# A nanobody on the Arp2/3 complex 41 kDa subunit: reading the interface swap by swap

The chemical problem here is a mixed surface. The binder has to cover greasy side chains, charged ones and exposed backbone within one small patch made of strands and loops. The target is the 41 kDa subunit of the Arp2/3 complex from Rhabditida, possibly just one domain of it; the complex nucleates branched actin filaments. Structures and binding outcomes alike are computed here by a predictive model, not measured.

Target: MVQASVSPPVPHWELGIGSIACHAWNKDRTQIAVSPSNNEIHIFEKSGDCWRSIHILTEHDLLITGIDWAPDTNRIVSCSHDKNAFVWTFDPKQGQWKPELVWIRTKSGSNLCKVVTKRK

Starting nanobody: QVQLVESGGGLVQAGGSLRLSCAASGFTGIIIYMWWYRQAPGKEREWVAAIGAGSGTAWYADSVKGRFTISRDNAKNTVYLQMNSLKPEDTAVYYCNVAVPVSPSKNEKYWGQGTQVTVSA

This is the structural model for those sequences.
């Protein structure tokens, strides 16, 4: 980090992972999506004083570079060095997050995770 | 071994209410998700409701929204389904389903035996 002071949202040892490369909170801040500097996204839920791993999202092939959690739609968007982005929608019938590969086109030539939340 | 026992079913007139319970035992750890499903005679099993572990987040099938409420008691490892404004089409065997952790990164699902709900006109 190049900023003078940035605190992680939760210490990585409380989550049982080696690091936190990126993260996003859900609307109620009852769940957090984190990437431990790899190609995975781990979703944790707080239960009392403890965090519990409830999902691992493994669709990306390389390091996750961004995660955002849309509060109005409860969708997660993720970006990776694999040059892909996914929108994840929770399926409560299966208890699973379902990925959908998204095509992102920006005028600036950069990939931005937040851009995909406006597509249908 | 994991055991799930549903109870609270019975015969009720349309417009009435029932409260189903599903008591889970025979496992270690904390249940991640709990579901209610139902199956009417001659039809496929359909999802009714789900509830998450620590958040209390609940989801409902469109056909039961506003009428059914799922809840849980973690101290008793029990999930409940409060069913109000019952209709004849709610007649079915109701099953609970739970996802329990079997390793830090893997869950397994278990089904109960079912409890009959019959709603008369």
């Amino acid at each position: 980090m190049v900023q003078a002071s940035v605190s992680p949202p939760v210490p990585h040892w409380e989550l049982g992972i080696g690091s936190i490369a990126c993260h996003a909170w859900n609307k109620d801040r009852t769940q957090i999506a984190v990437s431990p500097s790899n190609n995975e996204i781990h979703i944790f839920e707080k239960s009392g004083d403890c965090w519990r791993s409830i999902h691992i999202l493994t669709e990306h092939d390389l390091l996750i570079t961004g995660i955002d959690w849309a509060p109005d739609t409860n969708r997660i968007v993720s970006c990776s060095h694999d040059k892909n982005a996914f929108v994840w929608t929770f399926d409560p019938k299966q208890g699973q997050w379902k990925p959908e590969l998204v095509w992102i086109r920006t005028k600036s030539g950069s990939n931005l995770c937040k851009v995909v939340t406006k597509r249908k | 071994q994991v055991q799930l026992v549903e109870s609270g079913g019975g015969l009720v007139q349309a417009g009435g209410s029932l409260r189903l319970s599903c008591a889970a035992s025979g496992f270690t750890g904390i249940i991640i998700y709990m579901w209610w499903y139902r199956q009417a005679p001659g039809k496929e099993r359909e999802w009714v409701a789900a509830i998450g572990a620590g958040s209390g987040t609940a989801w409902y099938a469109d056909s039961v929204k506003g009428r059914f409420t799922i809840s849980r008691d973690n101290a008793k490892n029990t999930v409940y389904l409060q069913m109000n404004s019952l209709k004849p089409e709610d007649t079915a065997v109701y099953y609970c389903n739970v996802a329990v952790p079997v390793s830090p990164s893997k869950n397994e699902k278990y089904w109960g035996q079912g409890t009959q709900v019959t709603v008369s006109a």

On the target, strands supply Glu45, Ser47, Arg52, Ser53, Ile54, His55, Ile56, Phe90 and Gly95, while loops supply Thr30, Gln31, Pro92, Lys93 and Gln94. In the starting design, CDR1 and CDR2 cover much of this patch. The binder's Lys109, in CDR3, hydrogen-bonds to the backbone of target Gln94.

## Tyr33 in CDR1, facing His55 and Phe90

The first mutant is Y33K, and it is predicted to weaken binding by a large margin. In the starting design, Tyr33 hydrogen-bonds to target His55 and lies against both His55 and Phe90. With lysine the model reaches no reliable arrangement, so there are no new contacts to read. A likely reason is that a flexible, charged chain can't replace an aromatic ring beside Phe90. The start remains the current lead.

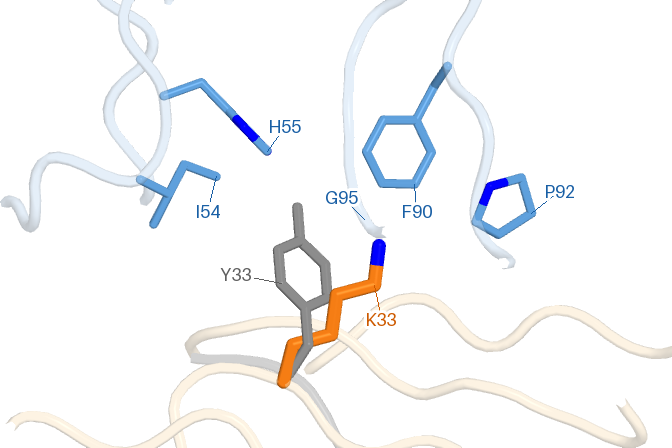
Y33K laid onto the earlier design's pose, with the old side chain gray, the new one orange, and target residues Ile54, His55, Phe90, Pro92 and Gly95 blue. Here and below, any dashes link polar atoms that lie close in one sampled model; the text follows the consensus of the predictions, so the two can differ.

Y33D puts a short acidic side chain at the same CDR1 position. The calculation strongly disfavors it, and again no trustworthy pose emerges. Aspartate could in principle hydrogen-bond, but it has no ring to set against Phe90, which probably matters here. The current lead is unchanged.

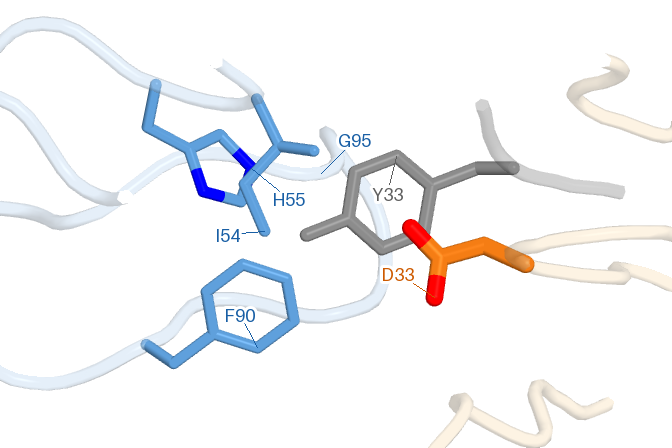
Y33D in close-up, with target residues Ile54, His55, Phe90 and Gly95.

## Ser55 and Trp59 in CDR2, near Glu45 and Pro92

S55R is expected to bind about as well as the current lead, so it isn't carried forward. Ser55 touches target Glu45 and hydrogen-bonds to it through both backbone and side chain. Arg55 gives that up for a salt bridge with target Asp28 and contact with Thr30. One set of polar contacts seems to offset the other.

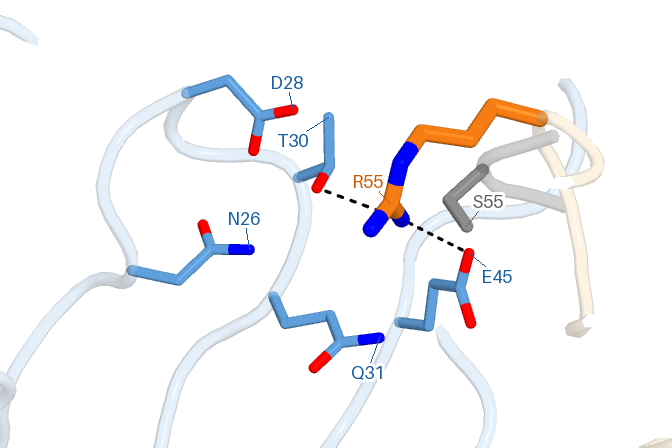
S55R in close-up, with target residues Asn26, Asp28, Thr30, Gln31 and Glu45.

W59R, also in CDR2, is computed to be highly unfavorable. Trp59 lies across target Phe90 and Pro92, and the arginine version gives no dependable pose. The probable cost is the broad aromatic surface, which a charged chain doesn't restore. The start still leads.

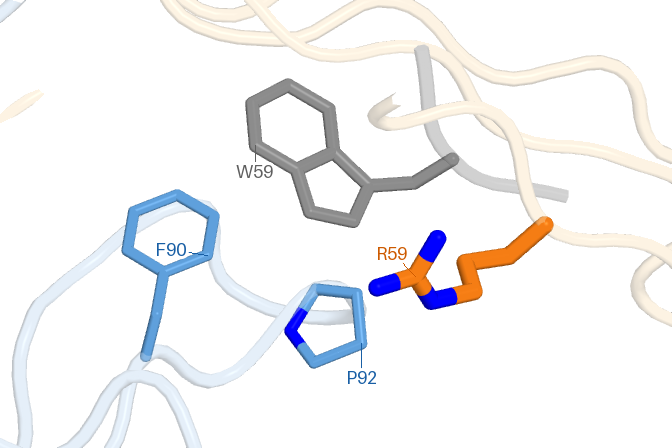
W59R in close-up, with target residues Phe90 and Pro92.

W59E reverses the charge at that position, and it too is expected to be a far weaker binder than the current lead. The model again can't place it with confidence. Since both charges fare badly, the loss of the indole against Phe90 and Pro92 looks more important than the sign of the charge.

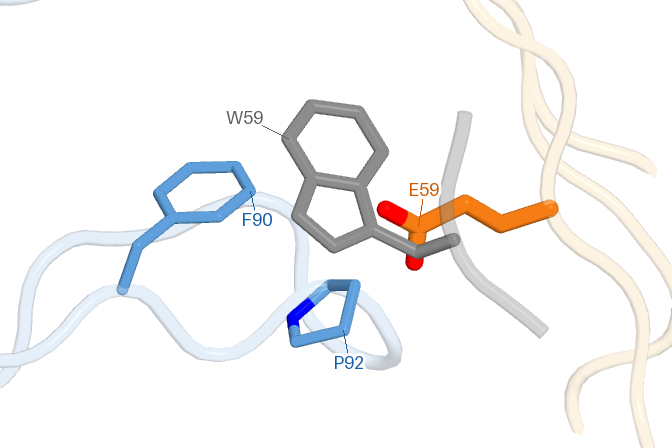
W59E in close-up, with target residues Phe90 and Pro92.

S55T adds one methyl group to the serine side chain. This mutant is predicted to strengthen binding by a large margin, and it becomes the current lead. Oddly, Thr55 loses the hydrogen bonds to Glu45 and keeps only light contact with Thr30, Gln31 and Glu45. The gains appear elsewhere: Tyr33 now also rests on target Gly95, and Trp35 adds a hydrogen bond to the backbone of Lys93. The contacts at position 55 itself don't explain the improvement.

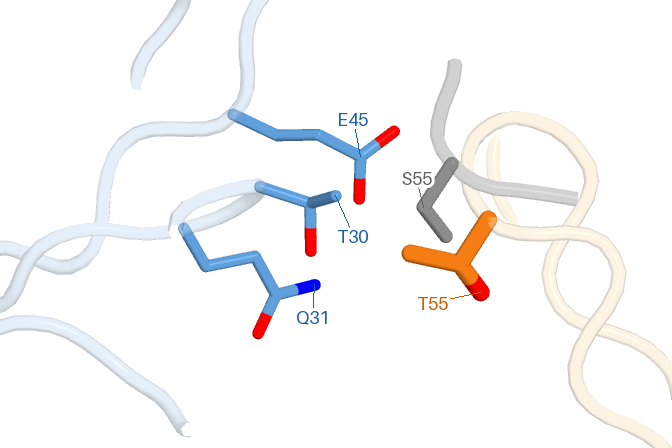
S55T in close-up, with target residues Thr30, Gln31 and Glu45.

## Tyr33 and Pro104, where CDR1 and CDR3 meet the strands

Y33W, made on the threonine-bearing lead, keeps an aromatic side chain in CDR1. It is strongly disfavored by the calculation. Tyr33 was bonded to His55 and in contact with His55, Phe90 and Gly95; the tryptophan mutant has no reliable pose. The larger side chain may simply not fit, so being aromatic is evidently not enough. The S55T design stays in the lead.

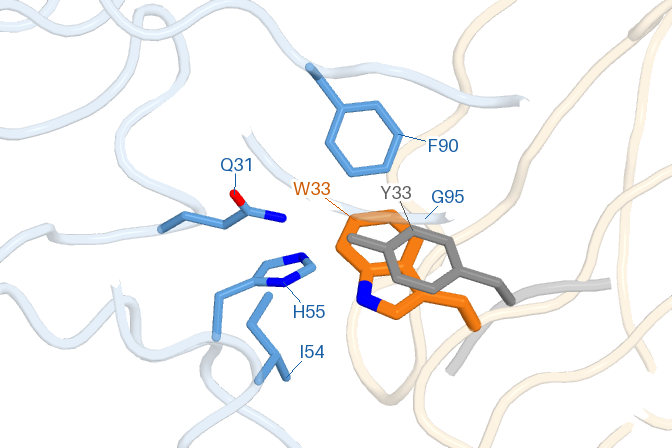
Y33W in close-up, with target residues Gln31, Ile54, His55, Phe90 and Gly95.

P104Y moves to CDR3, where Pro104 only grazes target Ser53 and Ile56. The swap is computed to be neither favorable nor unfavorable, and the current lead stands. Tyr104 does gain contact with Ile56 and Thr58, but this extra aromatic surface brings no predicted benefit.

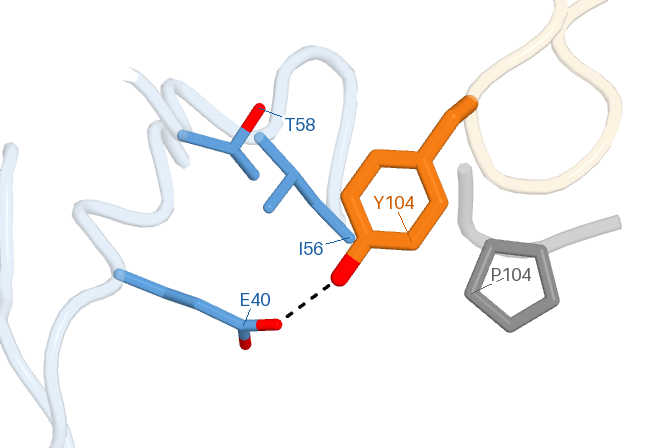
P104Y, with the old binder laid onto the new pose and target residues Glu40, Ile56 and Thr58.

The next mutant combines Y33F in CDR1 with P104L in CDR3. The pair is expected to be a weaker binder than the current lead, and it is dropped. Phe33 keeps its contact with Phe90 and Gly95 but loses both the hydrogen bond and the packing to His55, while Leu104 settles against Ile56. The missing tyrosine hydroxyl is a plausible cause, although the two swaps were never separated.

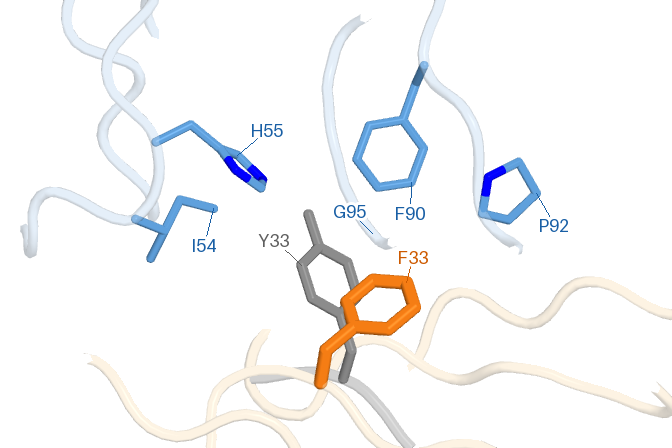
Y33F in close-up, with target residues Ile54, His55, Phe90, Pro92 and Gly95.

P104Q, a polar swap in CDR3, leaves predicted binding essentially level with the current lead, which is kept. Proline's slight contact with Ser53 and Ile56 becomes an equally slight one with Ile56 alone. With so little contact before or after, a small effect is unsurprising.

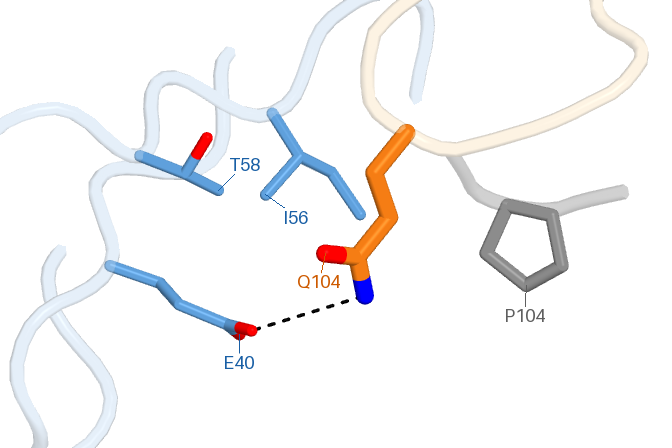
P104Q, with the old binder laid onto the new pose and target residues Glu40, Ile56 and Thr58.

Y33N returns to CDR1 with a small, uncharged polar side chain. It is predicted to weaken binding severely, and no convincing pose is found. Asparagine can hydrogen-bond, but it lacks the ring that tyrosine sets against His55 and Phe90, which is the likely problem. The lead doesn't change.

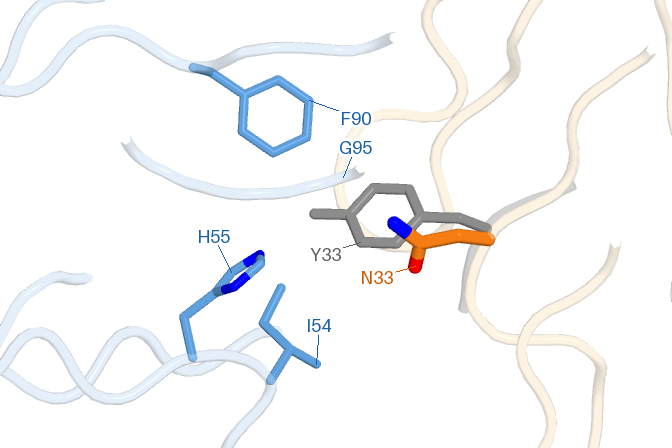
Y33N laid onto the earlier design's pose, with target residues Ile54, His55, Phe90 and Gly95.

P104D places a negative charge in CDR3. By the calculation it is about even with the current lead, so it goes no further. Asp104 hydrogen-bonds to target Thr58, but Lys109 loses its hydrogen bond to the backbone of Gln94. The gain and the loss may roughly cancel.

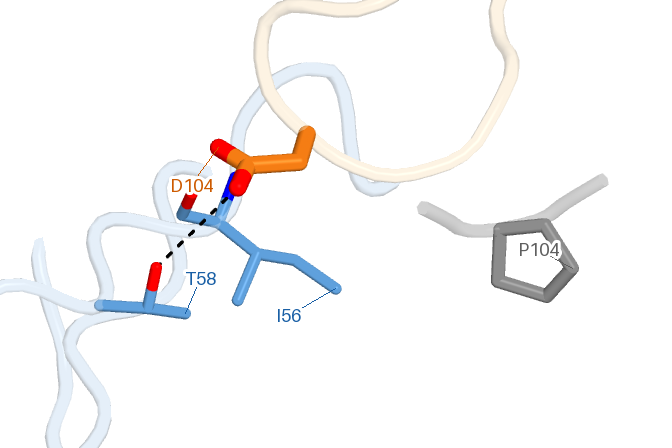
P104D, with the old binder laid onto the new pose and target residues Ile56 and Thr58.

## Trp59, then the CDR3 loop over Arg52 to Ile56

W59L replaces the CDR2 tryptophan with a smaller, greasy side chain. It is expected to be a much weaker binder, and the model gives no solid pose. Leucine is hydrophobic, so greasiness alone doesn't seem to suffice beside Phe90 and Pro92; the size and flat aromatic face of tryptophan probably count. The S55T design remains the lead.

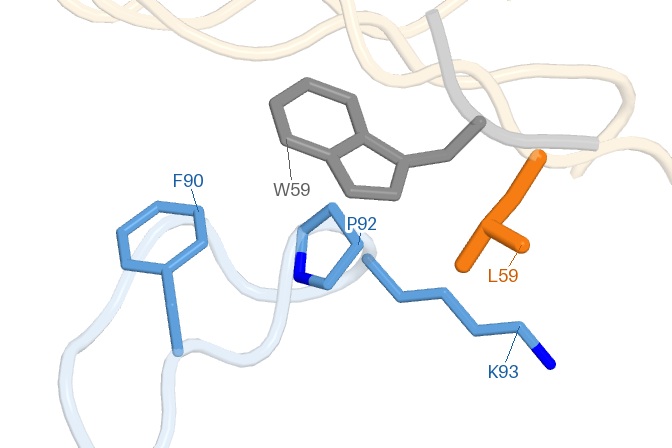
W59L in close-up, with target residues Phe90, Pro92 and Lys93.

Another double mutant joins I32V in CDR1 with S105G in CDR3. Together they are favored by the calculation, and both pass into the new current lead. Val32 keeps the contact with target Ile54 that isoleucine had. Ser105 had rested on Ile56; Gly105 instead hydrogen-bonds to Ser53 through its own backbone, and Ile30 gains contact with Ser47. The new backbone bonding may help, but the credit can't be divided between the swaps.

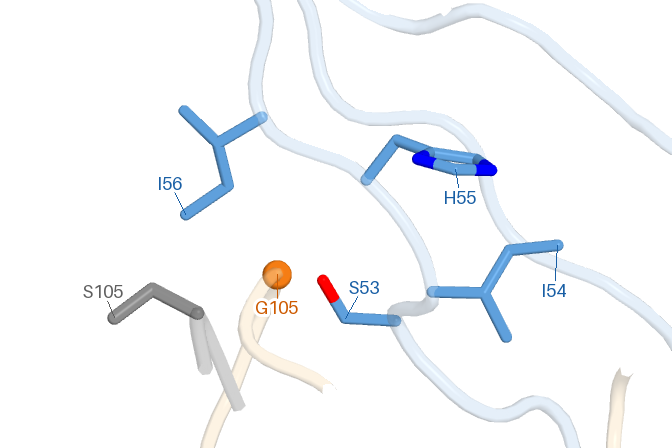
S105G in close-up, with target residues Ser53, Ile54, His55 and Ile56.

P101L changes a CDR3 residue that has no steady contact with the target. The swap is computed to be favorable, and the leucine version takes over as the current lead. Leu101 covers Arg52, Ser53 and Ile54. In exchange, Ile30 loses Ser47, Gly105 loses one of its hydrogen bonds to Ser53, and Asn107 loses one to the backbone of Ile54. The added hydrophobic contact apparently outweighs those losses.

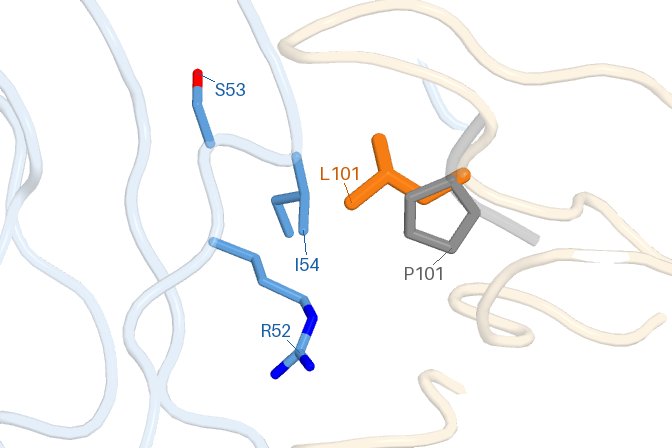
P101L in close-up, with target residues Arg52, Ser53 and Ile54.

## Trp35 in CDR1, over Pro92 and Lys93

W35E is predicted to weaken binding by a large margin. Trp35 hydrogen-bonds to the backbone of Pro92 and Lys93 and lies against Lys93. With glutamate no confident arrangement remains, even though its charge is opposite to that of Lys93. The loss of the large aromatic side chain is the likeliest cause.

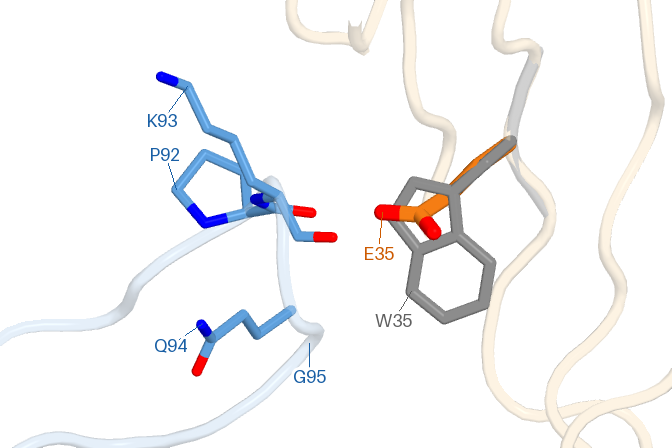
W35E laid onto the earlier design's pose, with target residues Pro92, Lys93, Gln94 and Gly95.

The P101L mutant is therefore the overall best. It carries S55T, I32V, S105G and P101L, and it is expected to be a far stronger binder than the start.

Final nanobody: QVQLVESGGGLVQAGGSLRLSCAASGFTGIIVYMWWYRQAPGKEREWVAAIGAGTGTAWYADSVKGRFTISRDNAKNTVYLQMNSLKPEDTAVYYCNVAVLVSPGKNEKYWGQGTQVTVSA

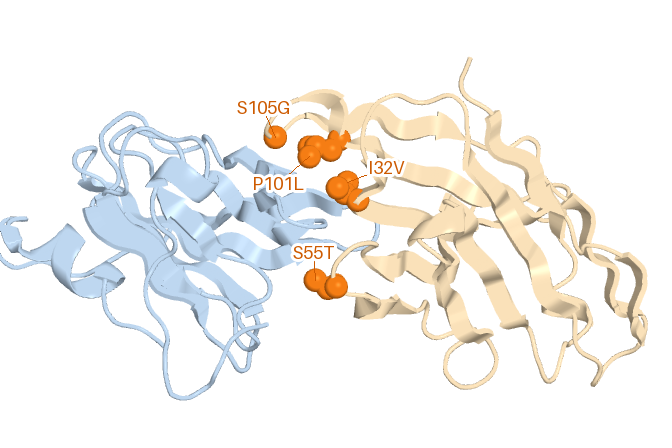
The whole final complex, with the target pale blue, the binder pale orange, and the side chains that differ from the start shown as orange spheres.

## What this target wants from a binder

The predictions favor an aromatic core on the binder. Position 33 wants tyrosine, which pairs a ring for Phe90 with a hydrogen bond to His55. Lysine, aspartate, asparagine and tryptophan all fare much worse there, and phenylalanine does worse in a pair with P104L. Position 59 wants tryptophan against Phe90 and Pro92; arginine, glutamate and leucine all fail in the calculation. Position 35 also favors tryptophan over glutamate, the only alternative tried.

Around that core, a hydrophobic side chain at position 101 is favored over Arg52, Ser53 and Ile54. Position 32 keeps its contact with Ile54 as either isoleucine or valine, and glycine at 105 allows backbone bonding to Ser53, but the separate value of those two swaps is unknown. Threonine is favored at 55 for reasons the contacts don't reveal. Position 104 tolerates tyrosine, glutamine or aspartate without clear gain, so it is a poor place to look for affinity. The main thing to avoid is trading the aromatic residues at 33, 35 and 59 for charged ones.